The target was the bacterial RQC P-site tRNA stabilizing factor.

Target sequence: MRLDKFLKVSRLIKRRTVANTVSEMGRVLVNGNPAKPAKQLKIGDVIEIEYSNRVEKVEVIVIPTGNVSVQEASNLYKVL

Starting nanobody, numbered sequentially: QVQLVESGGGSVQAGGSLRLSCAASGRTFGDYSMAWFRQAPGKERENVAVIIVFIGIAYYAESVKGRFTISRDNAKNTVYLQMNSLKPEDTAVYYCAATKDPTDPDPEPSEVDYWGQGTQVTVSS

Folding the sequences together gives this model.
């Protein structure tokens, strides 16, 4: 699954277009390296989102194959 | 806590301009989406413009595109709304808003974490 799609379906970033922009700006790291929106994720990958004053760090737990409800979105990752 | 203080409201004739300011107190300005909402008499509060502060990208309601510009001054923790080509239908109380989701380009009123007290804008024919 693409990084920008995962960020949206996990609701780490509510809109896919915003997820794409934030990643293109180098604000998203996968396993310590800046990642493009098209980066293919796998289970166990570590994502870091660099805001102005904090970093959100998560581990990918599930790569979904179907629809994800708002209630289930946080189950796709573990906060580190 | 965050406090939001609006200024710059007033009365103008149609075709005129106003600039609203929203000063944010607190250390987390860059960790919010900042927005302007408005509420006309008898209507629900509606989103007008949003800025995603940490990347500086703005989003607008269709009814104000090309006329309104949202901007930020990070050094002053301040967001602005430049309102040009004002119409009588722009008459409303304008509210500054902040949400803790720093990436939300279109927050619903129920998703807003902090509201300003509002500033009246009146546009006469």
């Amino acid at each position: 699954m693409r990084l920008d799609k995962f960020l949206k379906v996990s609701r780490l970033i509510k809109r896919r277009t915003v997820a794409n922009t934030v990643s293109e700006m180098g604000r998203v790291l996968v396993n310590g390296n800046p990642a493009k929106p098209a980066k293919q994720l796998k289970i166990g990958d570590v994502i870091e989102i660099e805001y102005s004053n904090r970093v959100e760090k998560v581990e990918v737990i599930v790569i979904p194959t179907g629809n994800v409800s708002v209630q289930e979105a946080s189950n796709l990752y573990k906060v580190l | 806590q965050v406090q939001l203080v609006e200024s710059g409201g007033g009365s103008v004739q149609a075709g005129g301009s106003l600039r609203l300011s929203c000063a944010a107190s607190g250390r987390t300005f860059g960790d919010y989406s900042m927005a302007w909402f408005r509420q006309a008499p008898g209507k629900e509060r509606e989103n007008v413009a949003v800025i995603i502060v940490f990347i500086g990208i703005a989003y607008y309601a269709e009814s104000v595109k090309g006329r309104f510009t949202i901007s930020r001054d990070n050094a002053k923790n301040t967001v602005y709304l430049q309102m040009n080509s004002l119409k009588p239908e722009d008459t409303a109380v304008y509210y500054c808003a902040a949400t803790k989701d720093p990436t939300d380009p279109d927050p619903e009123p129920s998703e807003v974490d902090y509201w300003g007290q509002g500033t009246q804008v009146t546009v006469s024919s």

All structures and outcomes were computed predictions, and none was measured in a lab.

## Variant 1: Ile52 and Asp101

Mutations p.Ile52Leu and p.Asp101Asn changed a CDR2 residue resting on target Val18 and a CDR3 residue grazing target Lys14. Predicted binding was greatly improved, and this variant became the template.

Leu52 only brushed Val18 and Asn101 had no steady partner, but CDR1 Gly30 and Asp31 gained hydrogen bonds to target Ser52. The benefit may therefore have been indirect, and neither mutation could be credited alone.

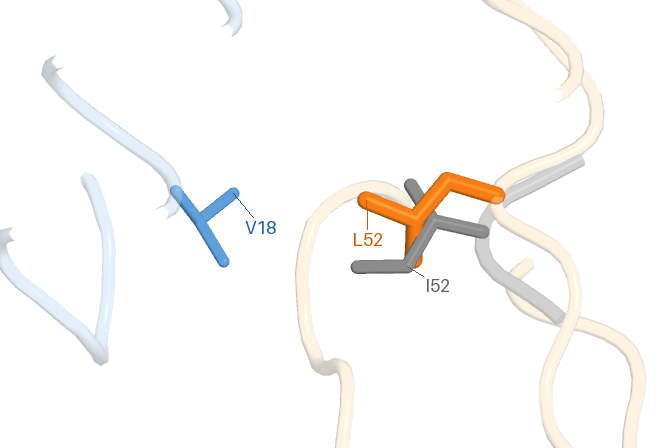
Mutation p.Ile52Leu beside Val18, with the old side chain gray, the new orange and the target blue. Each close-up shows one of several predicted models, with close polar atoms joined by dashes; only those that persist from model to model count as bonds in the text.

## Variant 2: Asp31 and Phe54

Binder Asp31 hydrogen-bonded to the backbone of target Ser52 and Asn53, while binder Phe54 lay against target Val22, Arg27 and Tyr51. With p.Asp31Ser and p.Phe54Gln, the nanobody was predicted to bind far more loosely. No reliable pose emerged, plausibly because a polar anchor and an aromatic surface went together.

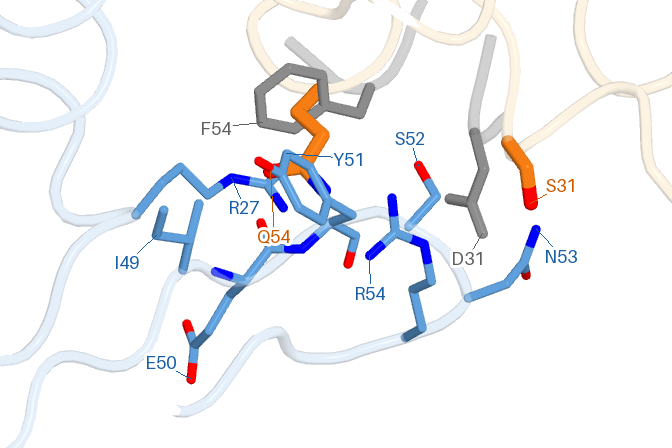
Mutations p.Phe54Gln and p.Asp31Ser overlaid on the template pose, near target Arg27, Tyr51, Ser52 and Asn53.

## Variant 3: Ser33, Thr99 and Pro107

Of the residues replaced by p.Ser33Asn, p.Thr99Ser and p.Pro107Leu, only the proline reached the target, skimming its Lys14. This sequence bound much more loosely in the prediction and could not be placed confidently. The old contacts did not explain this, though altered loop shape might.

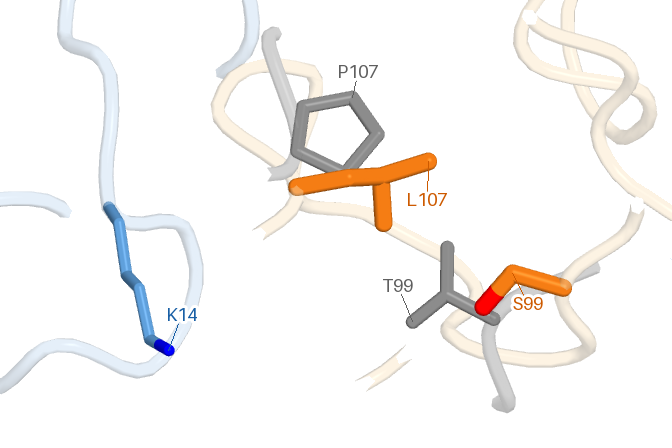
Mutations p.Pro107Leu and p.Thr99Ser, with target Lys14.

## Variant 4: Thr28, Ile57 and Pro105

Before p.Thr28Asn, p.Ile57Val and p.Pro105Asp, Thr28 had no steady partner, Ile57 touched target Met25, and Pro105 lay on target Arg15 and Val18. The computed consequence was better binding, and all three entered the template.

Asp105 formed a salt bridge with Arg15 while keeping Val18, Val57 added target Thr21, and Asn28 grazed target Asn53. The new charge pair may have outweighed the bridge lost between binder Asp106 and target Lys14, but it was not tested separately.

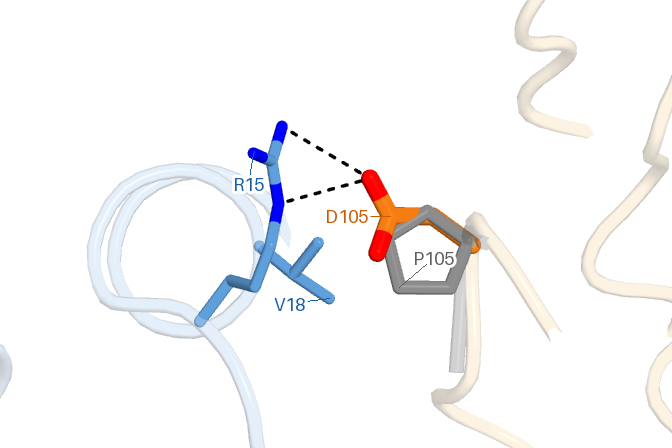
Mutation p.Pro105Asp beside target Arg15 and Val18.

## Variant 5: Ala58 and Thr103

Mutation p.Ala58Glu changed a residue without steady contacts, and p.Thr103Asp one nestled against target Ile13 and Tyr51. Incorporating them was expected to reduce affinity sharply. The model found no dependable pose; burying a carboxylate against nonpolar groups was a likely cost.

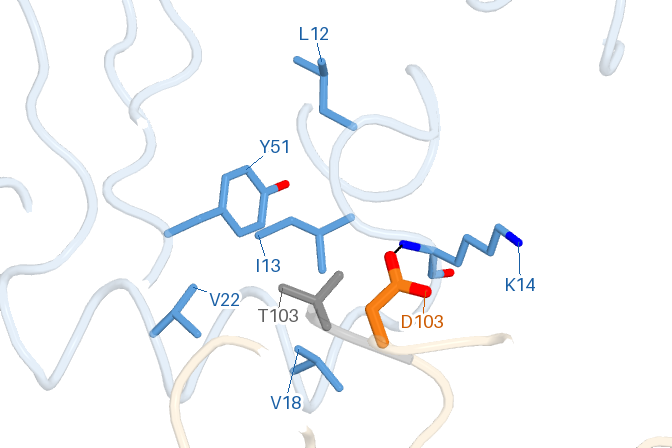
Mutation p.Thr103Asp among target Ile13, Val18, Val22 and Tyr51.

## Variant 6: Gly30 and Leu52

The backbone of binder Gly30 hydrogen-bonded to target Ser52, and binder Leu52 brushed target Val18. Under p.Gly30Arg and p.Leu52Asp, predicted binding was severely impaired. The placement was uncertain, but either a bulky arginine or a charge beside the valine could have been responsible.

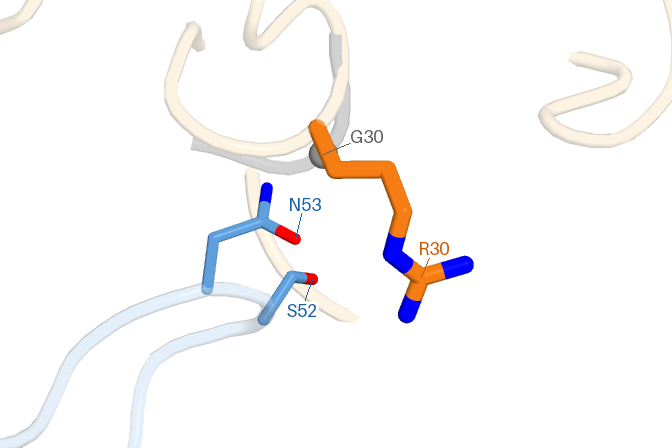
Mutation p.Gly30Arg overlaid on the template pose, near target Ser52 and Asn53.

## Variant 7: Leu52 and Ile55

Mutations p.Leu52Asn and p.Ile55Gly replaced the leucine near target Val18 and an isoleucine covering target Met25 and Arg27. This binder was predicted to hold the target far more loosely. No convincing complex formed, perhaps because CDR2 had lost too much hydrophobic surface.

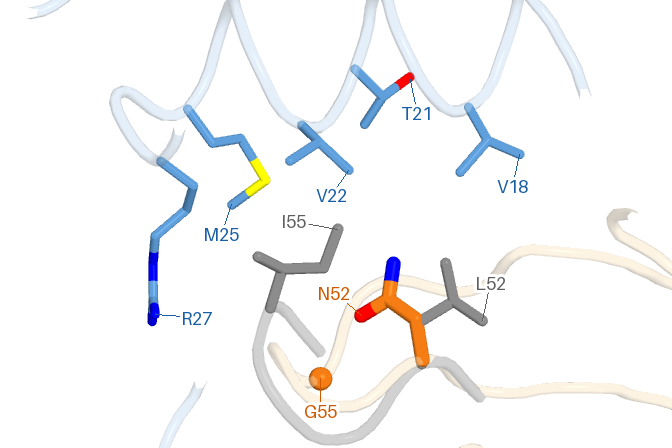
Mutations p.Ile55Gly and p.Leu52Asn overlaid on the template pose, near target Val18, Met25 and Arg27.

## Variant 8: Asp31, Thr103 and Glu111

Mutations p.Asp31Tyr, p.Thr103Tyr and p.Glu111Asp altered, respectively, the partners of the target's Ser52–Asn53 backbone, its Ile13 and Tyr51, and its Lys14. The sequence containing them bound much more weakly in the model, with no trustworthy pose. The tyrosines may have crowded their sites, or the shorter acid may have missed its salt bridge.

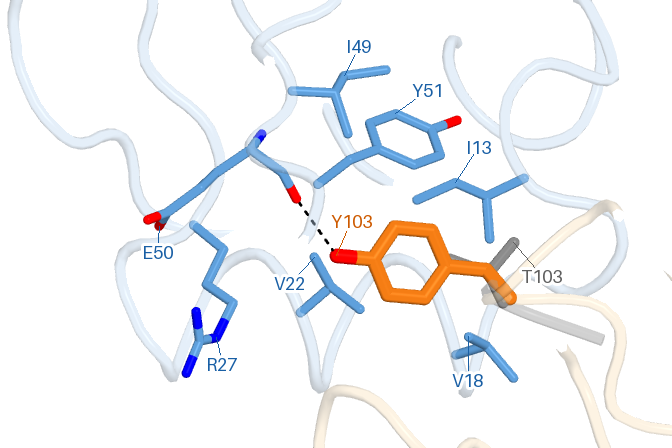
Mutation p.Thr103Tyr among target Ile13, Val18, Val22 and Tyr51.

## Variant 9: Leu52

The single mutation p.Leu52Phe enlarged a side chain that only skimmed target Val18. Its predicted consequence was much worse binding. Phe52 pressed on Val18, but binder Thr103 lost its contact with target Ile13. The ring may have gained its own contact by disturbing the fit of CDR3.

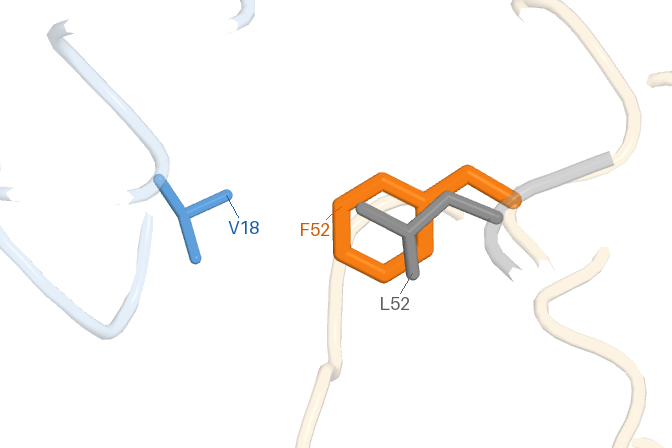
Mutation p.Leu52Phe beside target Val18.

## Variant 10: Asn28, Asp31 and Phe54

Mutations p.Asn28Ser and p.Asp31Asn changed two neighbours of target Asn53, while p.Phe54Met removed the ring on target Val22, Arg27 and Tyr51. Incorporating them reduced computed affinity greatly and left the pose unresolved. Although the exchanges were conservative, the acid's charge or the ring's shape may have mattered.

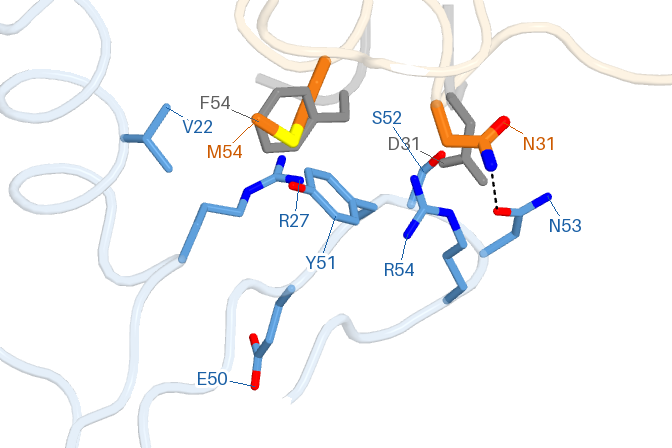
Mutations p.Phe54Met and p.Asp31Asn near target Val22, Arg27, Tyr51 and Asn53.

## Variant 11: Val57, Thr103 and Asp104

Binder Val57 touched target Thr21 and Met25, Thr103 met target Ile13 and Tyr51, and Asp104 bridged to target Lys14. Under p.Val57Thr, p.Thr103Asp and p.Asp104Gly, modelled binding was heavily impaired, without a reliable pose. Aspartate at 103 was again suspect, though removing the Lys14 partner could also explain it.

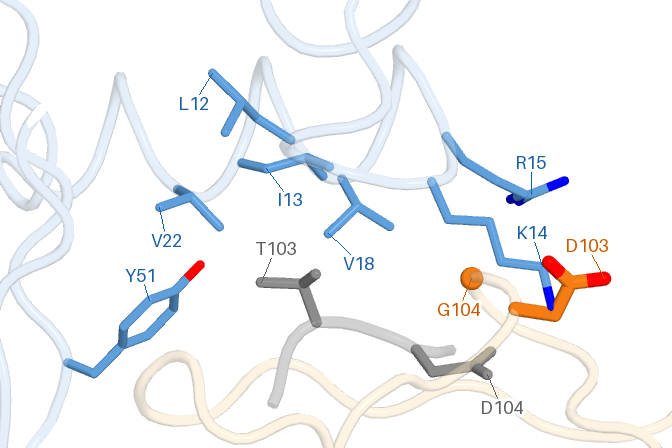
Mutations p.Thr103Asp and p.Asp104Gly overlaid on the template pose, near target Ile13, Lys14 and Tyr51.

## Variant 12: Asp31 and Phe54

Mutations p.Asp31Arg and p.Phe54Tyr changed the acid at target Ser52 and Asn53 and the ring on target Val22, Arg27 and Tyr51. The variant was predicted to bind far more loosely and had no credible placement. Arginine's side chain cannot accept hydrogen bonds as aspartate does, and the added hydroxyl may have fitted poorly.

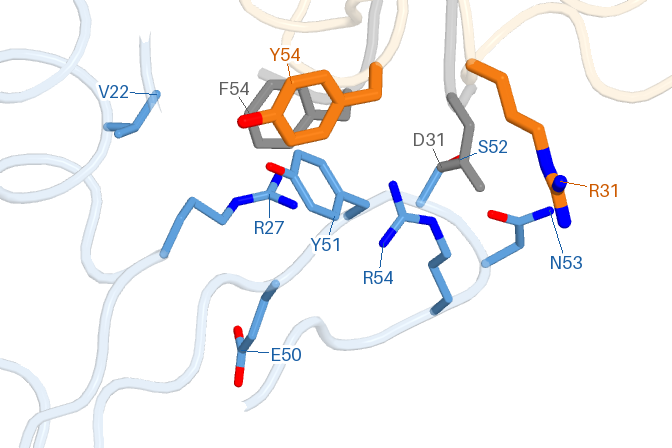
Mutations p.Phe54Tyr and p.Asp31Arg near target Val22, Arg27, Tyr51 and Ser52.

## Variant 13: Gly30

Mutation p.Gly30Asp added a side chain where the binder backbone hydrogen-bonded to target Ser52. The resulting sequence bound more tightly in the prediction and became the template.

Asp30 only grazed target Ser52 and Asn53, while binder Asp31 shifted its packing from target Asn53 toward Tyr51. The gain may have come from reseating CDR1, or from extra negative charge near a basic surface.

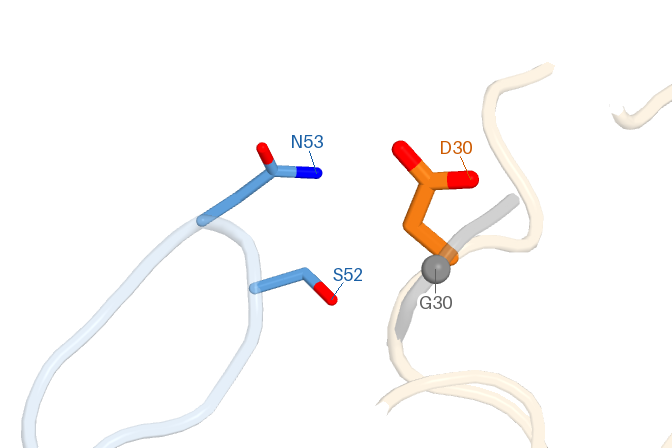
Mutation p.Gly30Asp beside target Ser52 and Asn53.

## Variant 14: Asp30, Asp31 and Leu52

Mutations p.Asp30Asn and p.Asp31Ser neutralized both acids facing target Ser52 and Asn53, and p.Leu52Ile restored the original residue near target Val18. The computed consequence was far worse binding.

Asn30 settled on Ser52, Ile52 on Val18, and binder Asp106 bridged to target Arg15. Ser31, however, lacked the hydrogen bonds to the target backbone, a loss that may have outweighed those gains.

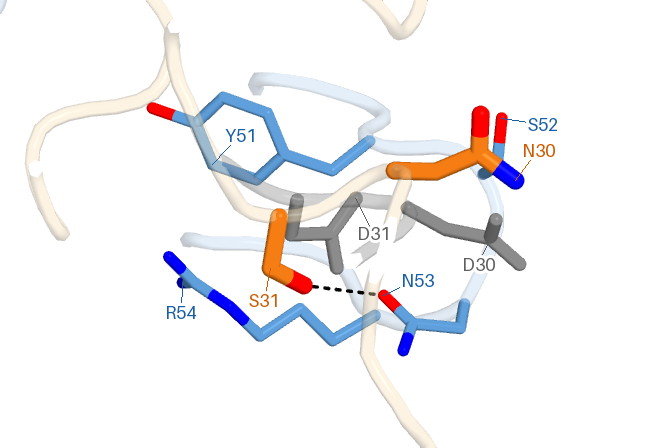
Mutations p.Asp31Ser and p.Asp30Asn along target Tyr51 to Arg54.

## Variant 15: Asp31 and Ile55

Mutation p.Asp31Pro removed the acid holding the target's Ser52–Asn53 backbone, and p.Ile55Phe enlarged the residue on target Met25 and Arg27. Together they were expected to cut affinity steeply.

Pro31 made only glancing contact, and binder Asn28 lost a hydrogen bond to Asn53. Phe55 spread onto target Val22 and Tyr51, while binder Phe54 lost Val22 and its backbone hydrogen bond to Arg27, suggesting that the rings competed.

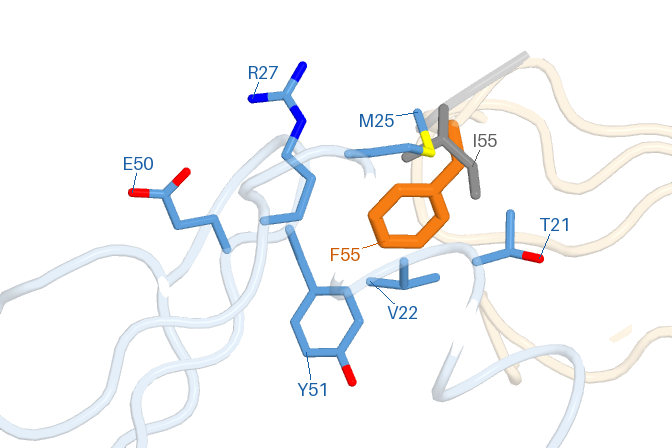
Mutation p.Ile55Phe among target Val22, Met25, Arg27 and Tyr51.

## Variant 16: Asp31, Tyr59 and Asp105

Binder Asp31 held the target's Tyr51–Asn53 loop, Tyr59 rested on target Val18, and Asp105 paired with target Arg15. Under p.Asp31Leu, p.Tyr59Ser and p.Asp105Ser, predicted binding was greatly impaired.

Leu31 touched target Tyr51 and Arg54 without hydrogen bonding, Ser59 lost contact, and Ser105 kept little. Binder Asp106 gained bridges to target Lys14 and Arg15, apparently too little compensation.

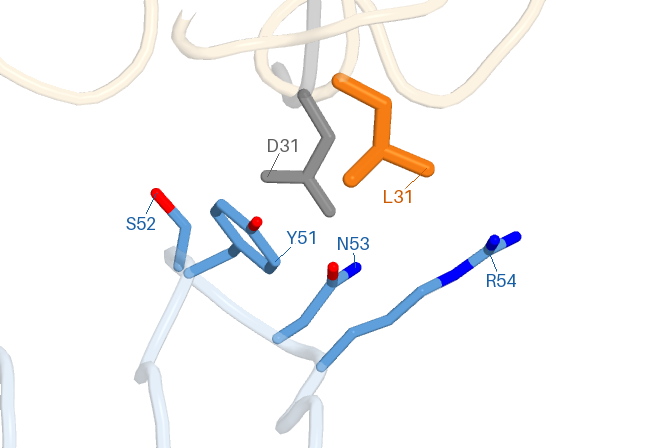
Mutation p.Asp31Leu along target Tyr51 to Arg54.

## Variant 17: Pro102

Binder Pro102 lay against target Tyr51. With p.Pro102Asn alone, the nanobody was predicted to bind much more loosely. No pose was convincing; proline probably supplied both a nonpolar face for the tyrosine and rigidity for CDR3.

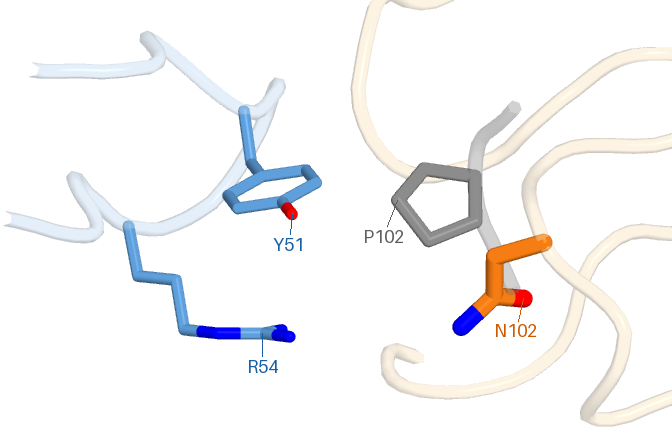
Mutation p.Pro102Asn near target Tyr51 and Arg54.

## Variant 18: Phe54, Asp106 and Glu111

Mutation p.Phe54Tyr altered the ring on target Val22, Arg27 and Tyr51, while p.Asp106Glu and p.Glu111Asp changed two partners of target Lys14. This sequence bound far more weakly in the model.

Tyr54 kept only Tyr51, Asp111 lost the salt bridge, and binder Thr103 left target Ile13. Glu106 retained its backbone hydrogen bond and added a bridge to target Arg15, making the hydroxyl and the shortened acid the likelier causes.

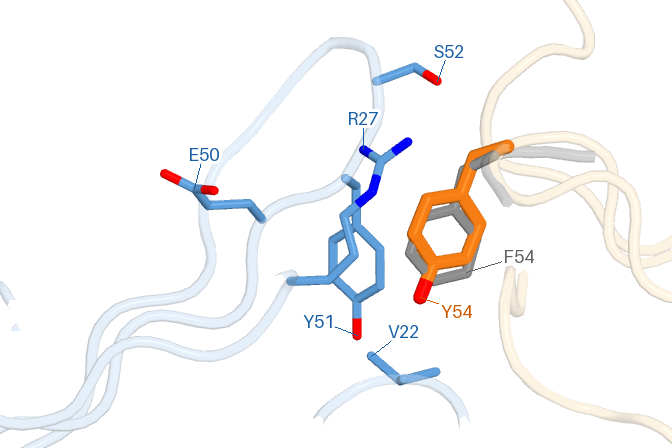
Mutation p.Phe54Tyr near target Val22, Arg27 and Tyr51.

## What the predictions favored

The best design was variant 13, predicted to bind far better than the start, with a confidently modelled interface. It carried p.Thr28Asn, p.Gly30Asp, p.Ile52Leu, p.Ile57Val, p.Asp101Asn and p.Pro105Asp.

Final sequence: QVQLVESGGGSVQAGGSLRLSCAASGRNFDDYSMAWFRQAPGKERENVAVILVFIGVAYYAESVKGRFTISRDNAKNTVYLQMNSLKPEDTAVYYCAATKNPTDDDPEPSEVDYWGQGTQVTVSS

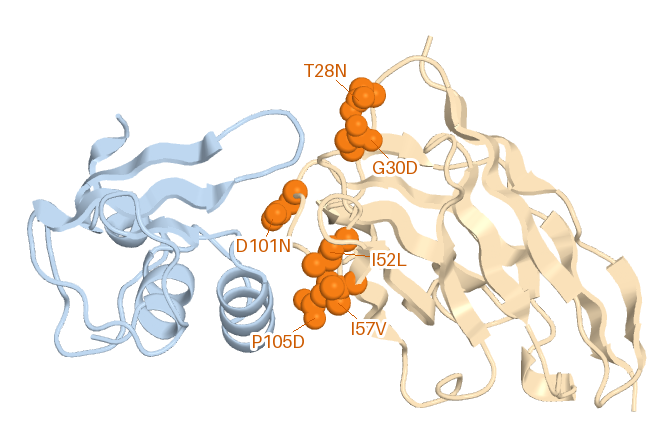
The final complex, with the target pale blue, the binder pale orange and the changed side chains as orange spheres.

The predictions favored a nonpolar centre flanked by acids. Binder Phe54, Ile55, Val57 and Tyr59 covered the target's Val18–Met25 helix face and Arg27, while binder Pro102 met target Tyr51 and the small, uncharged Thr103 met target Ile13 and Val18. In CDR1, Asp31 held the target's Ser52–Asn53 backbone, and a neighbouring aspartate at 30 helped. In CDR3, Asp104 and Glu111 paired with target Lys14, and Asp105 with target Arg15.

The clearest things to avoid, each tested alone, were phenylalanine in place of binder Leu52 and asparagine in place of Pro102. Every variant replacing binder Asp31, Phe54, Ile55, Thr103 or Glu111 also had much weaker predicted binding, though always alongside other mutations. The predictions favored keeping those side chains over trading them for new contacts.